# Designing a minibinder for a MarR family transcriptional regulator from Oscillospiraceae

Target sequence: MERDAPSRADWSRDDTVSRISRTRAAANAFLQARLARLGLGGLATSHGEILTALLARGEMQMGQLAGCIGRDPSTATALVKKLAALGYLQTRPAPHSRRAVLVSLTPQGRALEEAFSSISQQLQESYRAGIDEGELAVFRRVLSQIEENLRRATEEE

Starting binder sequence: SDDYEDAEEFDRMYERALRVFLEYGLSEEDLDDALDDVSAYNDPDGFEAMYEFLKAYAKAIAAARQ

Here is the predicted structure of the unmutated complex.
Amino acid sequence: MERDAPSRADWSRDDTVSRISRTRAAANAFLQARLARLGLGGLATSHGEILTALLARGEMQMGQLAGCIGRDPSTATALVKKLAALGYLQTRPAPHSRRAVLVSLTPQGRALEEAFSSISQQLQESYRAGIDEGELAVFRRVLSQIEENLRRATEEE
Amino acid sequence: SDDYEDAEEFDRMYERALRVFLEYGLSEEDLDDALDDVSAYNDPDGFEAMYEFLKAYAKAIAAARQ
Repeated sequence: MERDAPSRADWSRDDTVSRISRTRAAANAFLQARLARLGLGGLATSHGEILTALLARGEMQMGQLAGCIGRDPSTATALVKKLAALGYLQTRPAPHSRRAVLVSLTPQGRALEEAFSSISQQLQESYRAGIDEGELAVFRRVLSQIEENLRRATEEE
Repeated sequence: SDDYEDAEEFDRMYERALRVFLEYGLSEEDLDDALDDVSAYNDPDGFEAMYEFLKAYAKAIAAARQ
């Protein structure tokens, strides 16, 4: 059985990262199909993250929002501008800083967040088919460990 | 950082990208679709990186339509 140890050729066939990428693509396609049926085809998962953060934490500064969703300020600015242009967010000057912009949900933005939550629940129900809770818990733990290992290895350079 | 400066820098980047898309014969709707993809999936590190991704999208879209 020692001959079953992986070789360098076996590592080149390891499709773990490719599988993660394809899984992400499938989840996004699922979300996009449902968003399109609601007339929301121009929105993506990242917009939902902004809506959820604002629903959970209330009005916040643009810079704080970028931090909450783990995105660069350039990306957060793009997402906020899109949602504001569509009437889902509103912005106003911060009372304590001339350099800060406060962001909050409009009533339409609260309704949009509900739609994203519903679609997210459908996604979760769909991908659990054929997977028991214990298997999914192990998968999530392994995925988190892989992420941490890679982050640590990058910082050690 | 300065939230107002970021908003203005976005506008300047957007106008630069729009000129590129129009040069390739693409529409502003094509740019908005590309920007959605870049924002959702590429996570550019700054507005110049965002612009470079958008230029690459314009080239790819134009090539695919030929």

All structures and binding effects described here are computed predictions, and none has been measured.

## Y4R

Predicted binding is stronger with Y4R, and this mutant becomes the best design so far. In the binder's first helix, tyrosine lies against target R98, R99 and V101. Arginine instead hydrogen-bonds to the backbone of target R98, and its own backbone pairs with that of R99. The backbone pairing may matter more than the added charge, since this patch is already positive.

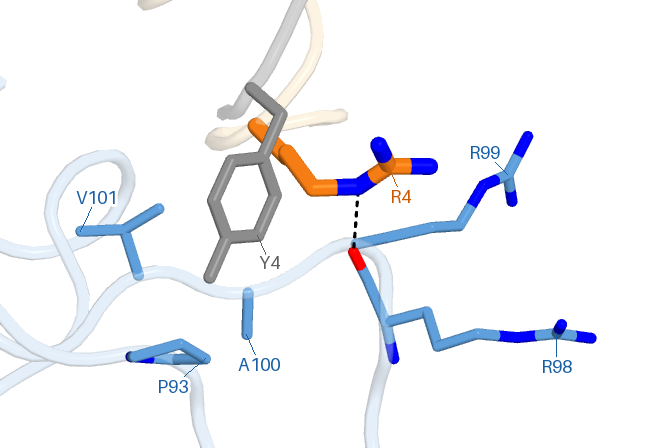
Y4R near target R98, R99 and V101, with the old side chain in gray, the new one in orange and target residues in blue. Only one of the repeated predictions is pictured each time, with dashes for its possible hydrogen bonds; only those that persist from model to model count as bonds in the text.

## M50E

M50E is predicted to be strongly deleterious and is dropped. Methionine in the binder's third helix rests on target S74 and A78, whereas the glutamate mutant has no reliable modelled pose. Burying a charge against these small, uncharged residues is probably costly.

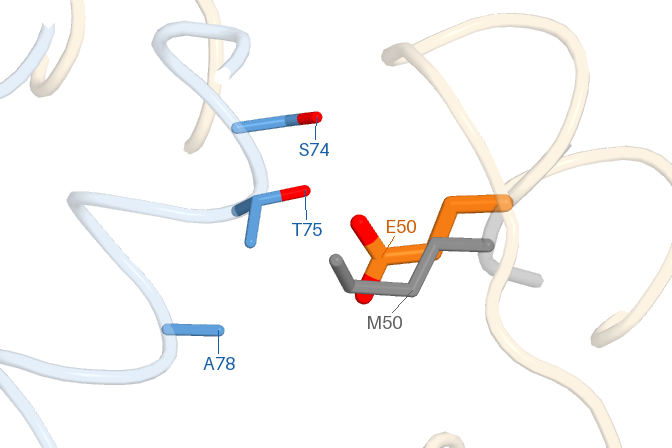
M50E beside target S74, T75 and A78.

## S39V

With S39V, predicted affinity is higher, and the change is kept. Either residue, in the binder's second helix, contacts target L79 and makes a backbone hydrogen bond to target R71. Since the partners stay the same, the likely advantage is that nonpolar valine suits a leucine neighbor better than a hydroxyl does.

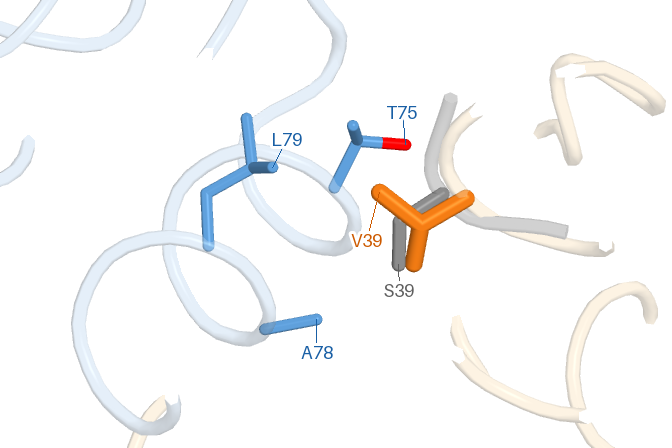
S39V with target T75, A78 and L79.

## D45S and A56I

Together, D45S and A56I are predicted to be neutral, so neither is kept. Serine removes a negative charge from the binder's loop near target D72 and only grazes D72 and S74. Binder position 56, in the third helix, has no lasting target contact with either side chain. Relieving the apparent repulsion brings no net gain in this pairing.

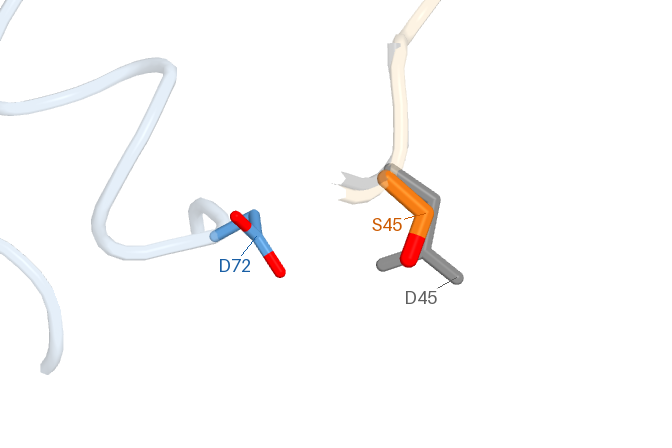
D45S near target D72.

## Y41L

Predicted binding is essentially unchanged by Y41L, which is set aside. In the best design so far, this second-helix tyrosine only brushes target Q32, and leucine finds no consistent partner. The ring seems to contribute little.

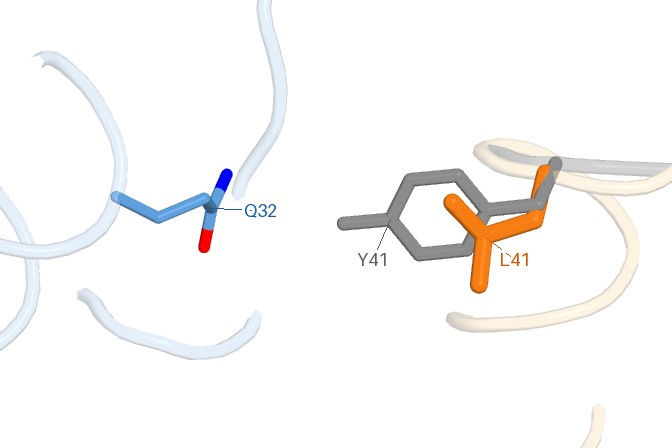
Y41L near target Q32.

## F10Y

F10Y leaves predicted affinity about the same, and phenylalanine stays. From the binder's first helix, both rings sit against target T77, A78 and K81. The site appears to have room for a hydroxyl without rewarding it.

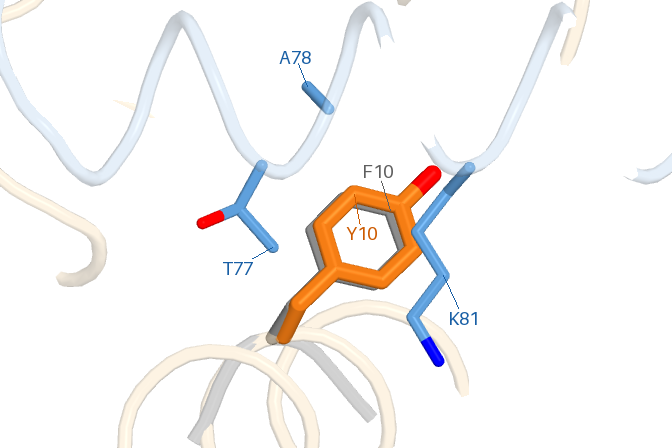
F10Y against target T77, A78 and K81.

## F10L

Predicted binding is far weaker with F10L, so it is discarded. Phenylalanine covers target T77, A78 and K81, but the leucine mutant cannot be placed on the target with confidence. Hydrophobicity alone seems insufficient here: a shorter, branched side chain may not span the same surface.

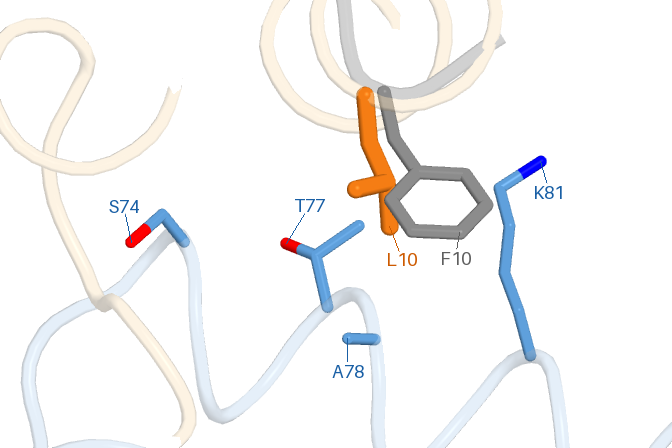
F10L laid onto the earlier design's pose, with target S74, T77, A78 and K81.

## P44S

P44S is predicted to be neutral and is not carried forward. Proline and serine in this binder loop both skim target D72, S74 and T75. Nearby, binder G46 loses its backbone hydrogen bonds to target D72 and S74, while binder N42 gains one to target R71. The loop may be exchanging comparable interactions.

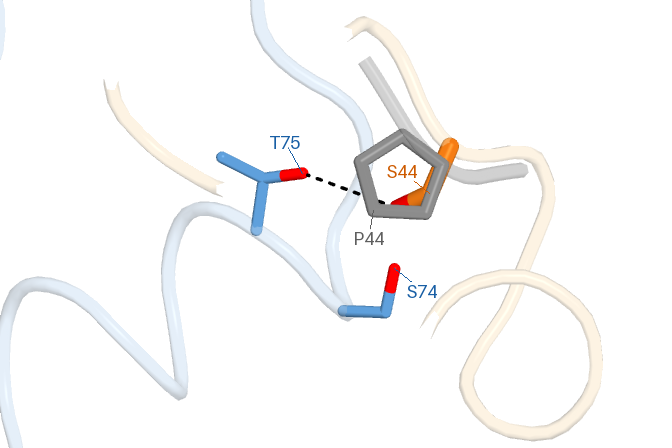
P44S beside target S74 and T75.

## D3N

Predicted affinity is much lower for D3N, and aspartate is retained. Near the start of the binder's first helix, D3 hydrogen-bonds to the backbone of target M62, G63 and V101, nestles against M62, A100 and V101, and pairs backbones with R99. The mutant yields no dependable pose. Asparagine is similar in size but replaces a charged acceptor oxygen with a donor group, which probably fits poorly among backbone NH groups.

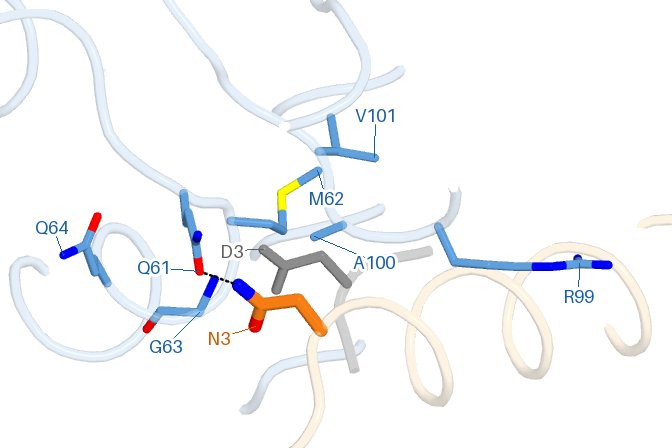
D3N among target M62, G63, R99, A100 and V101.

## F47A

F47A is predicted to be deleterious and is left out. The ring in the binder's third helix lies across target S74 and T77; alanine offers only a backbone hydrogen bond to S74, which binder G46 stops making. Binder D6 and M50 pick up contacts with target P73 and T75, respectively, but these apparently cannot replace the ring.

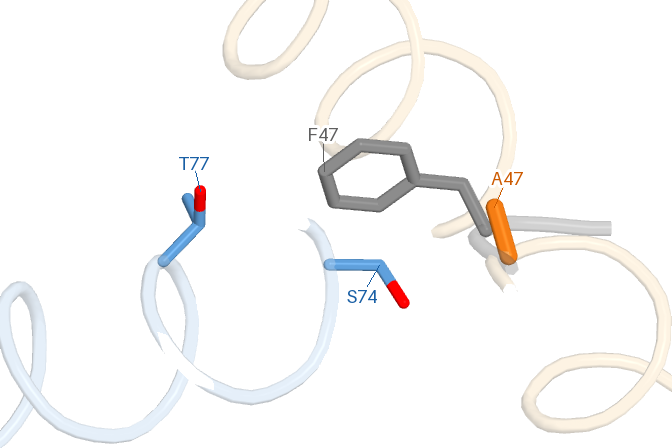
F47A next to target S74 and T77.

## R4H and D36L

Combining R4H with D36L makes predicted binding much weaker, and both are dropped. Histidine leans on target P93, R99 and V101 and hydrogen-bonds to the backbone of A100, but lacks arginine's backbone pairing with R99. In the binder's second helix, leucine gives up the salt bridge from D36 to target K82 and touches target H47 instead. Either loss could be responsible.

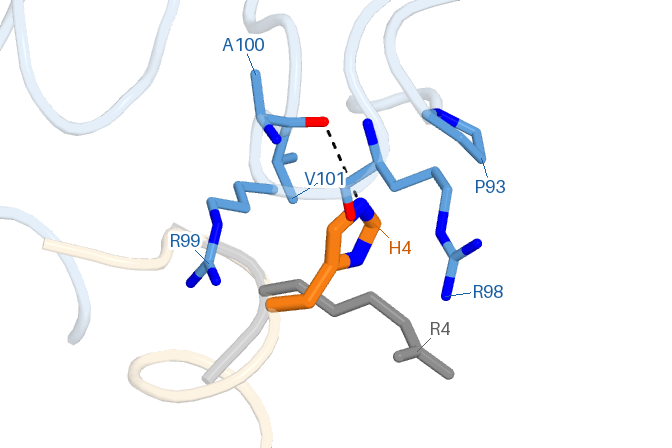
R4H with target P93, R98, R99, A100 and V101.

## A7L and A40E

The pair A7L and A40E is predicted to be beneficial, and this mutant is now the best design so far. Both alanines make only marginal contact with the target. In the binder's first helix, leucine reaches target M62, K81 and V101, plausibly filling space against their nonpolar portions. In the second, glutamate rests on target A44 and hydrogen-bonds to the backbone and side chain of S46. The gain cannot be assigned to either change alone.

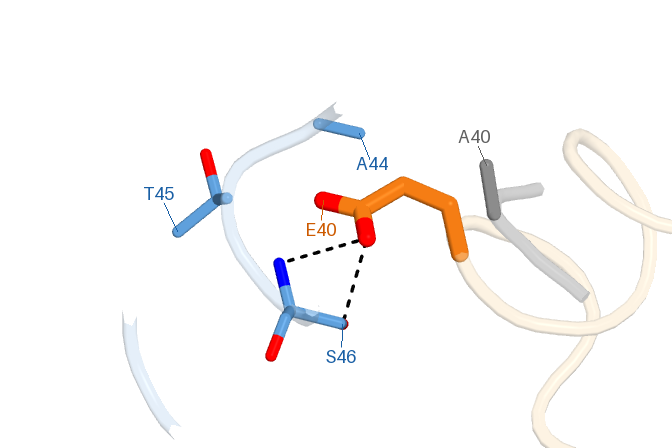
A40E beside target A44, T45 and S46.

## R4E

Predicted affinity holds about level with R4E, so arginine stays. Glutamate preserves the backbone pairing with target R99 and lies against R99 and V101. Tolerance of a charge reversal supports the idea that backbone placement matters more than charge at binder position 4.

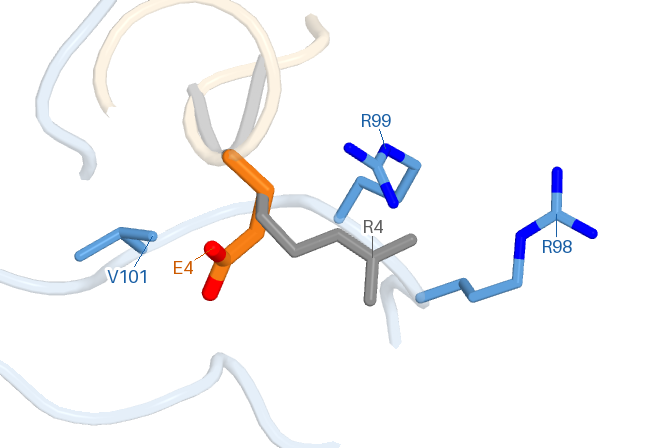
R4E near target R98, R99 and V101.

## D6G and E40D

D6G with E40D is predicted to be neutral, and neither is adopted. Binder position 6, in the first helix, is peripheral as either aspartate or glycine. The shorter D40 keeps the hydrogen bonds to target S46, adds others to T45, and bonds to R24 through its own backbone. A richer polar network does not improve this double mutant, and the contacts do not show why.

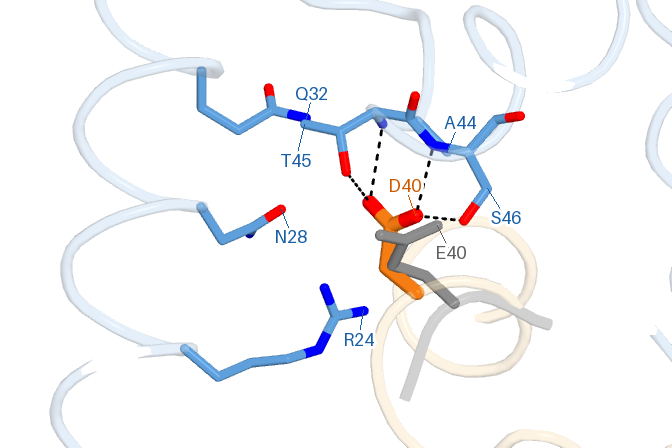
E40D with target R24, A44, T45 and S46.

## F10M

F10M makes little difference to predicted binding and is not kept. Methionine covers target T77, A78 and K81 as phenylalanine does, although binder M50 loses touch with A78. An aromatic ring therefore seems optional: unlike leucine, a long, flexible side chain may have the reach and shape to fit.

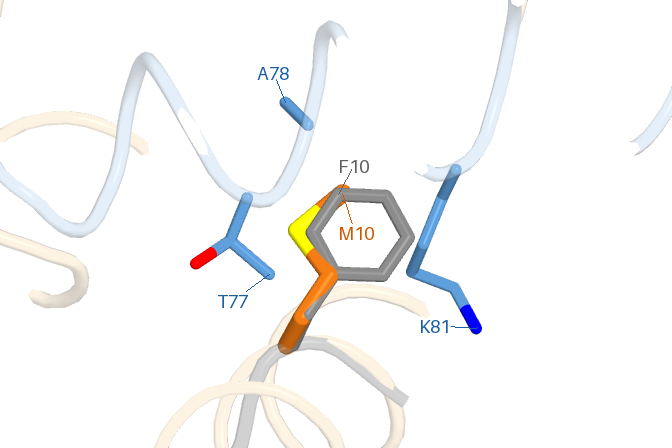
F10M against target T77, A78 and K81.

## Y41D

Predicted affinity is similar with Y41D, so tyrosine remains. In the best design so far, binder Y41 leans on target R24, and aspartate turns that contact into a salt bridge. The attraction may be offset by the cost of stripping water from both charges.

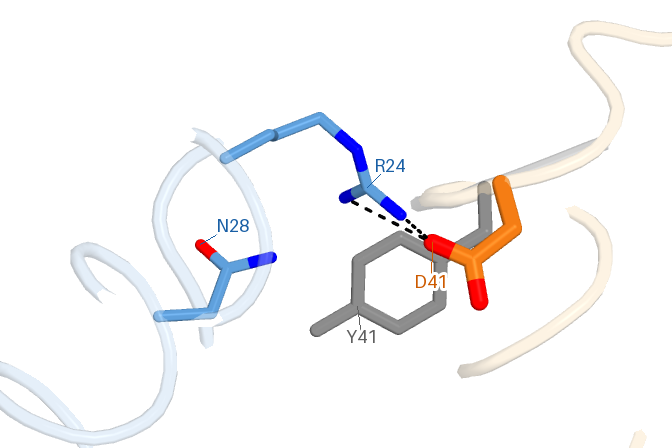
Y41D near target R24 and N28.

## E40Q

E40Q is predicted to be neutral, and glutamate is kept. Glutamine retains the contact with target A44 and the hydrogen bonds to S46. Its backbone also bonds to target R24, while binder V39 slips off target L79. Binder position 40 seems able to serve as a hydrogen-bond partner without being charged.

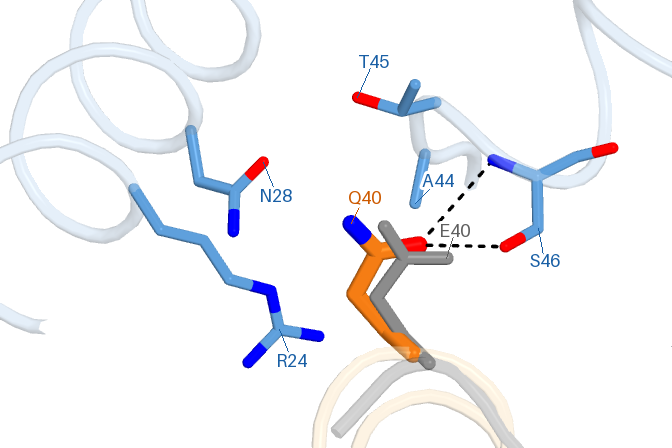
E40Q with target R24, A44, T45 and S46.

## Y41N and M50P

Predicted binding is weaker when Y41N and M50P are combined, and both are discarded. Asparagine hydrogen-bonds to target R24, while proline loses methionine's hold on target S74 and A78 and may distort the binder's third helix. Binder N42 and D43 gain contacts around target R71 and D72. M50P is the likelier cause, given the tolerance at position 41, but it is not tested alone.

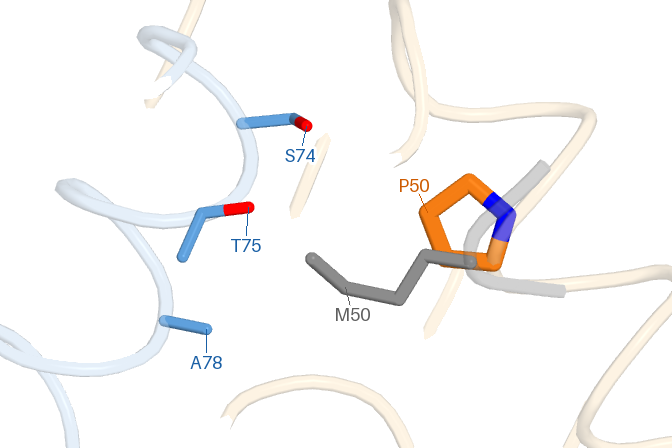
M50P beside target S74, T75 and A78.

## D43S

D43S leaves predicted binding about where it was and is not adopted. Aspartate in the binder's loop forms a salt bridge with target R71, which serine hardly reaches. That bridge appears dispensable, perhaps because water competes for both charges.

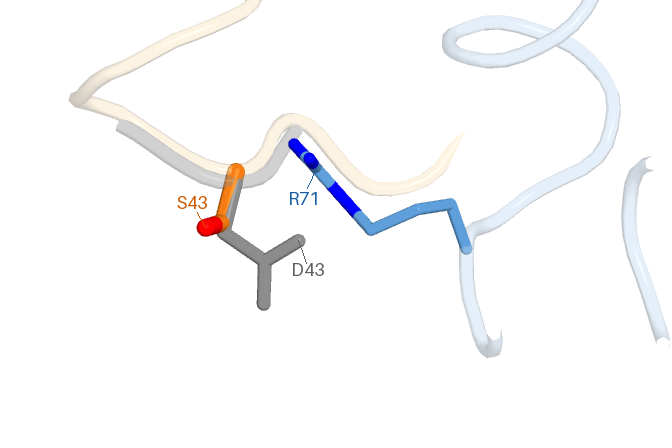
D43S near target R71.

## The final design

The best design overall carries Y4R, A7L, S39V and A40E. Its predicted binding is much stronger than that of the starting design, and its interface is modelled with confidence.

Final binder sequence: SDDREDLEEFDRMYERALRVFLEYGLSEEDLDDALDDVVEYNDPDGFEAMYEFLKAYAKAIAAARQ

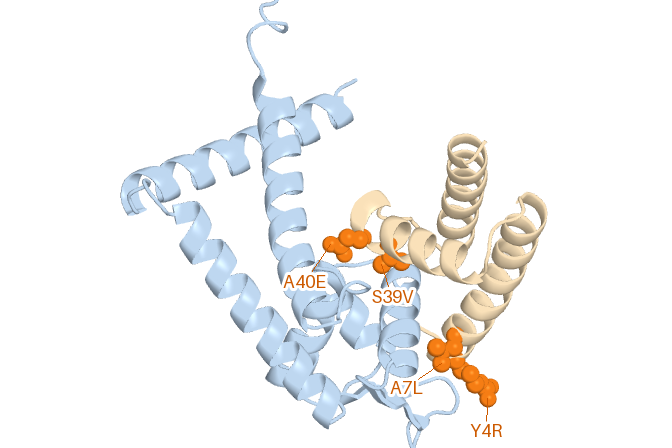
The whole final complex, with the target in pale blue, the binder in pale orange and side chains that differ from the start as orange spheres.

## What this target wants from a binder

The predictions favor an aspartate at binder position 3, hydrogen-bonded to the backbone of target M62, G63 and V101. Beside it, position 4 does well with arginine or glutamate, both of which pair backbones with target R99.

Along the target helix from S74 to K81, they favor substantial nonpolar side chains: phenylalanine, tyrosine or methionine at binder position 10, phenylalanine at 47 and methionine at 50. Valine at 39 suits target L79. Leucine at 7, against target M62, K81 and V101, is favored together with a hydrogen-bonding side chain at 40 facing target S46, where glutamate and glutamine do equally well.

The changes to avoid, according to the predictions, are D3N, F10L, F47A and M50E, along with the combinations of R4H with D36L and Y41N with M50P. Keeping binder D36 opposite target K82 is the cautious choice. Binder positions 41, 43, 44 and 45 tolerate change, and neither adding nor removing a charge there improves predicted binding in the mutants tried.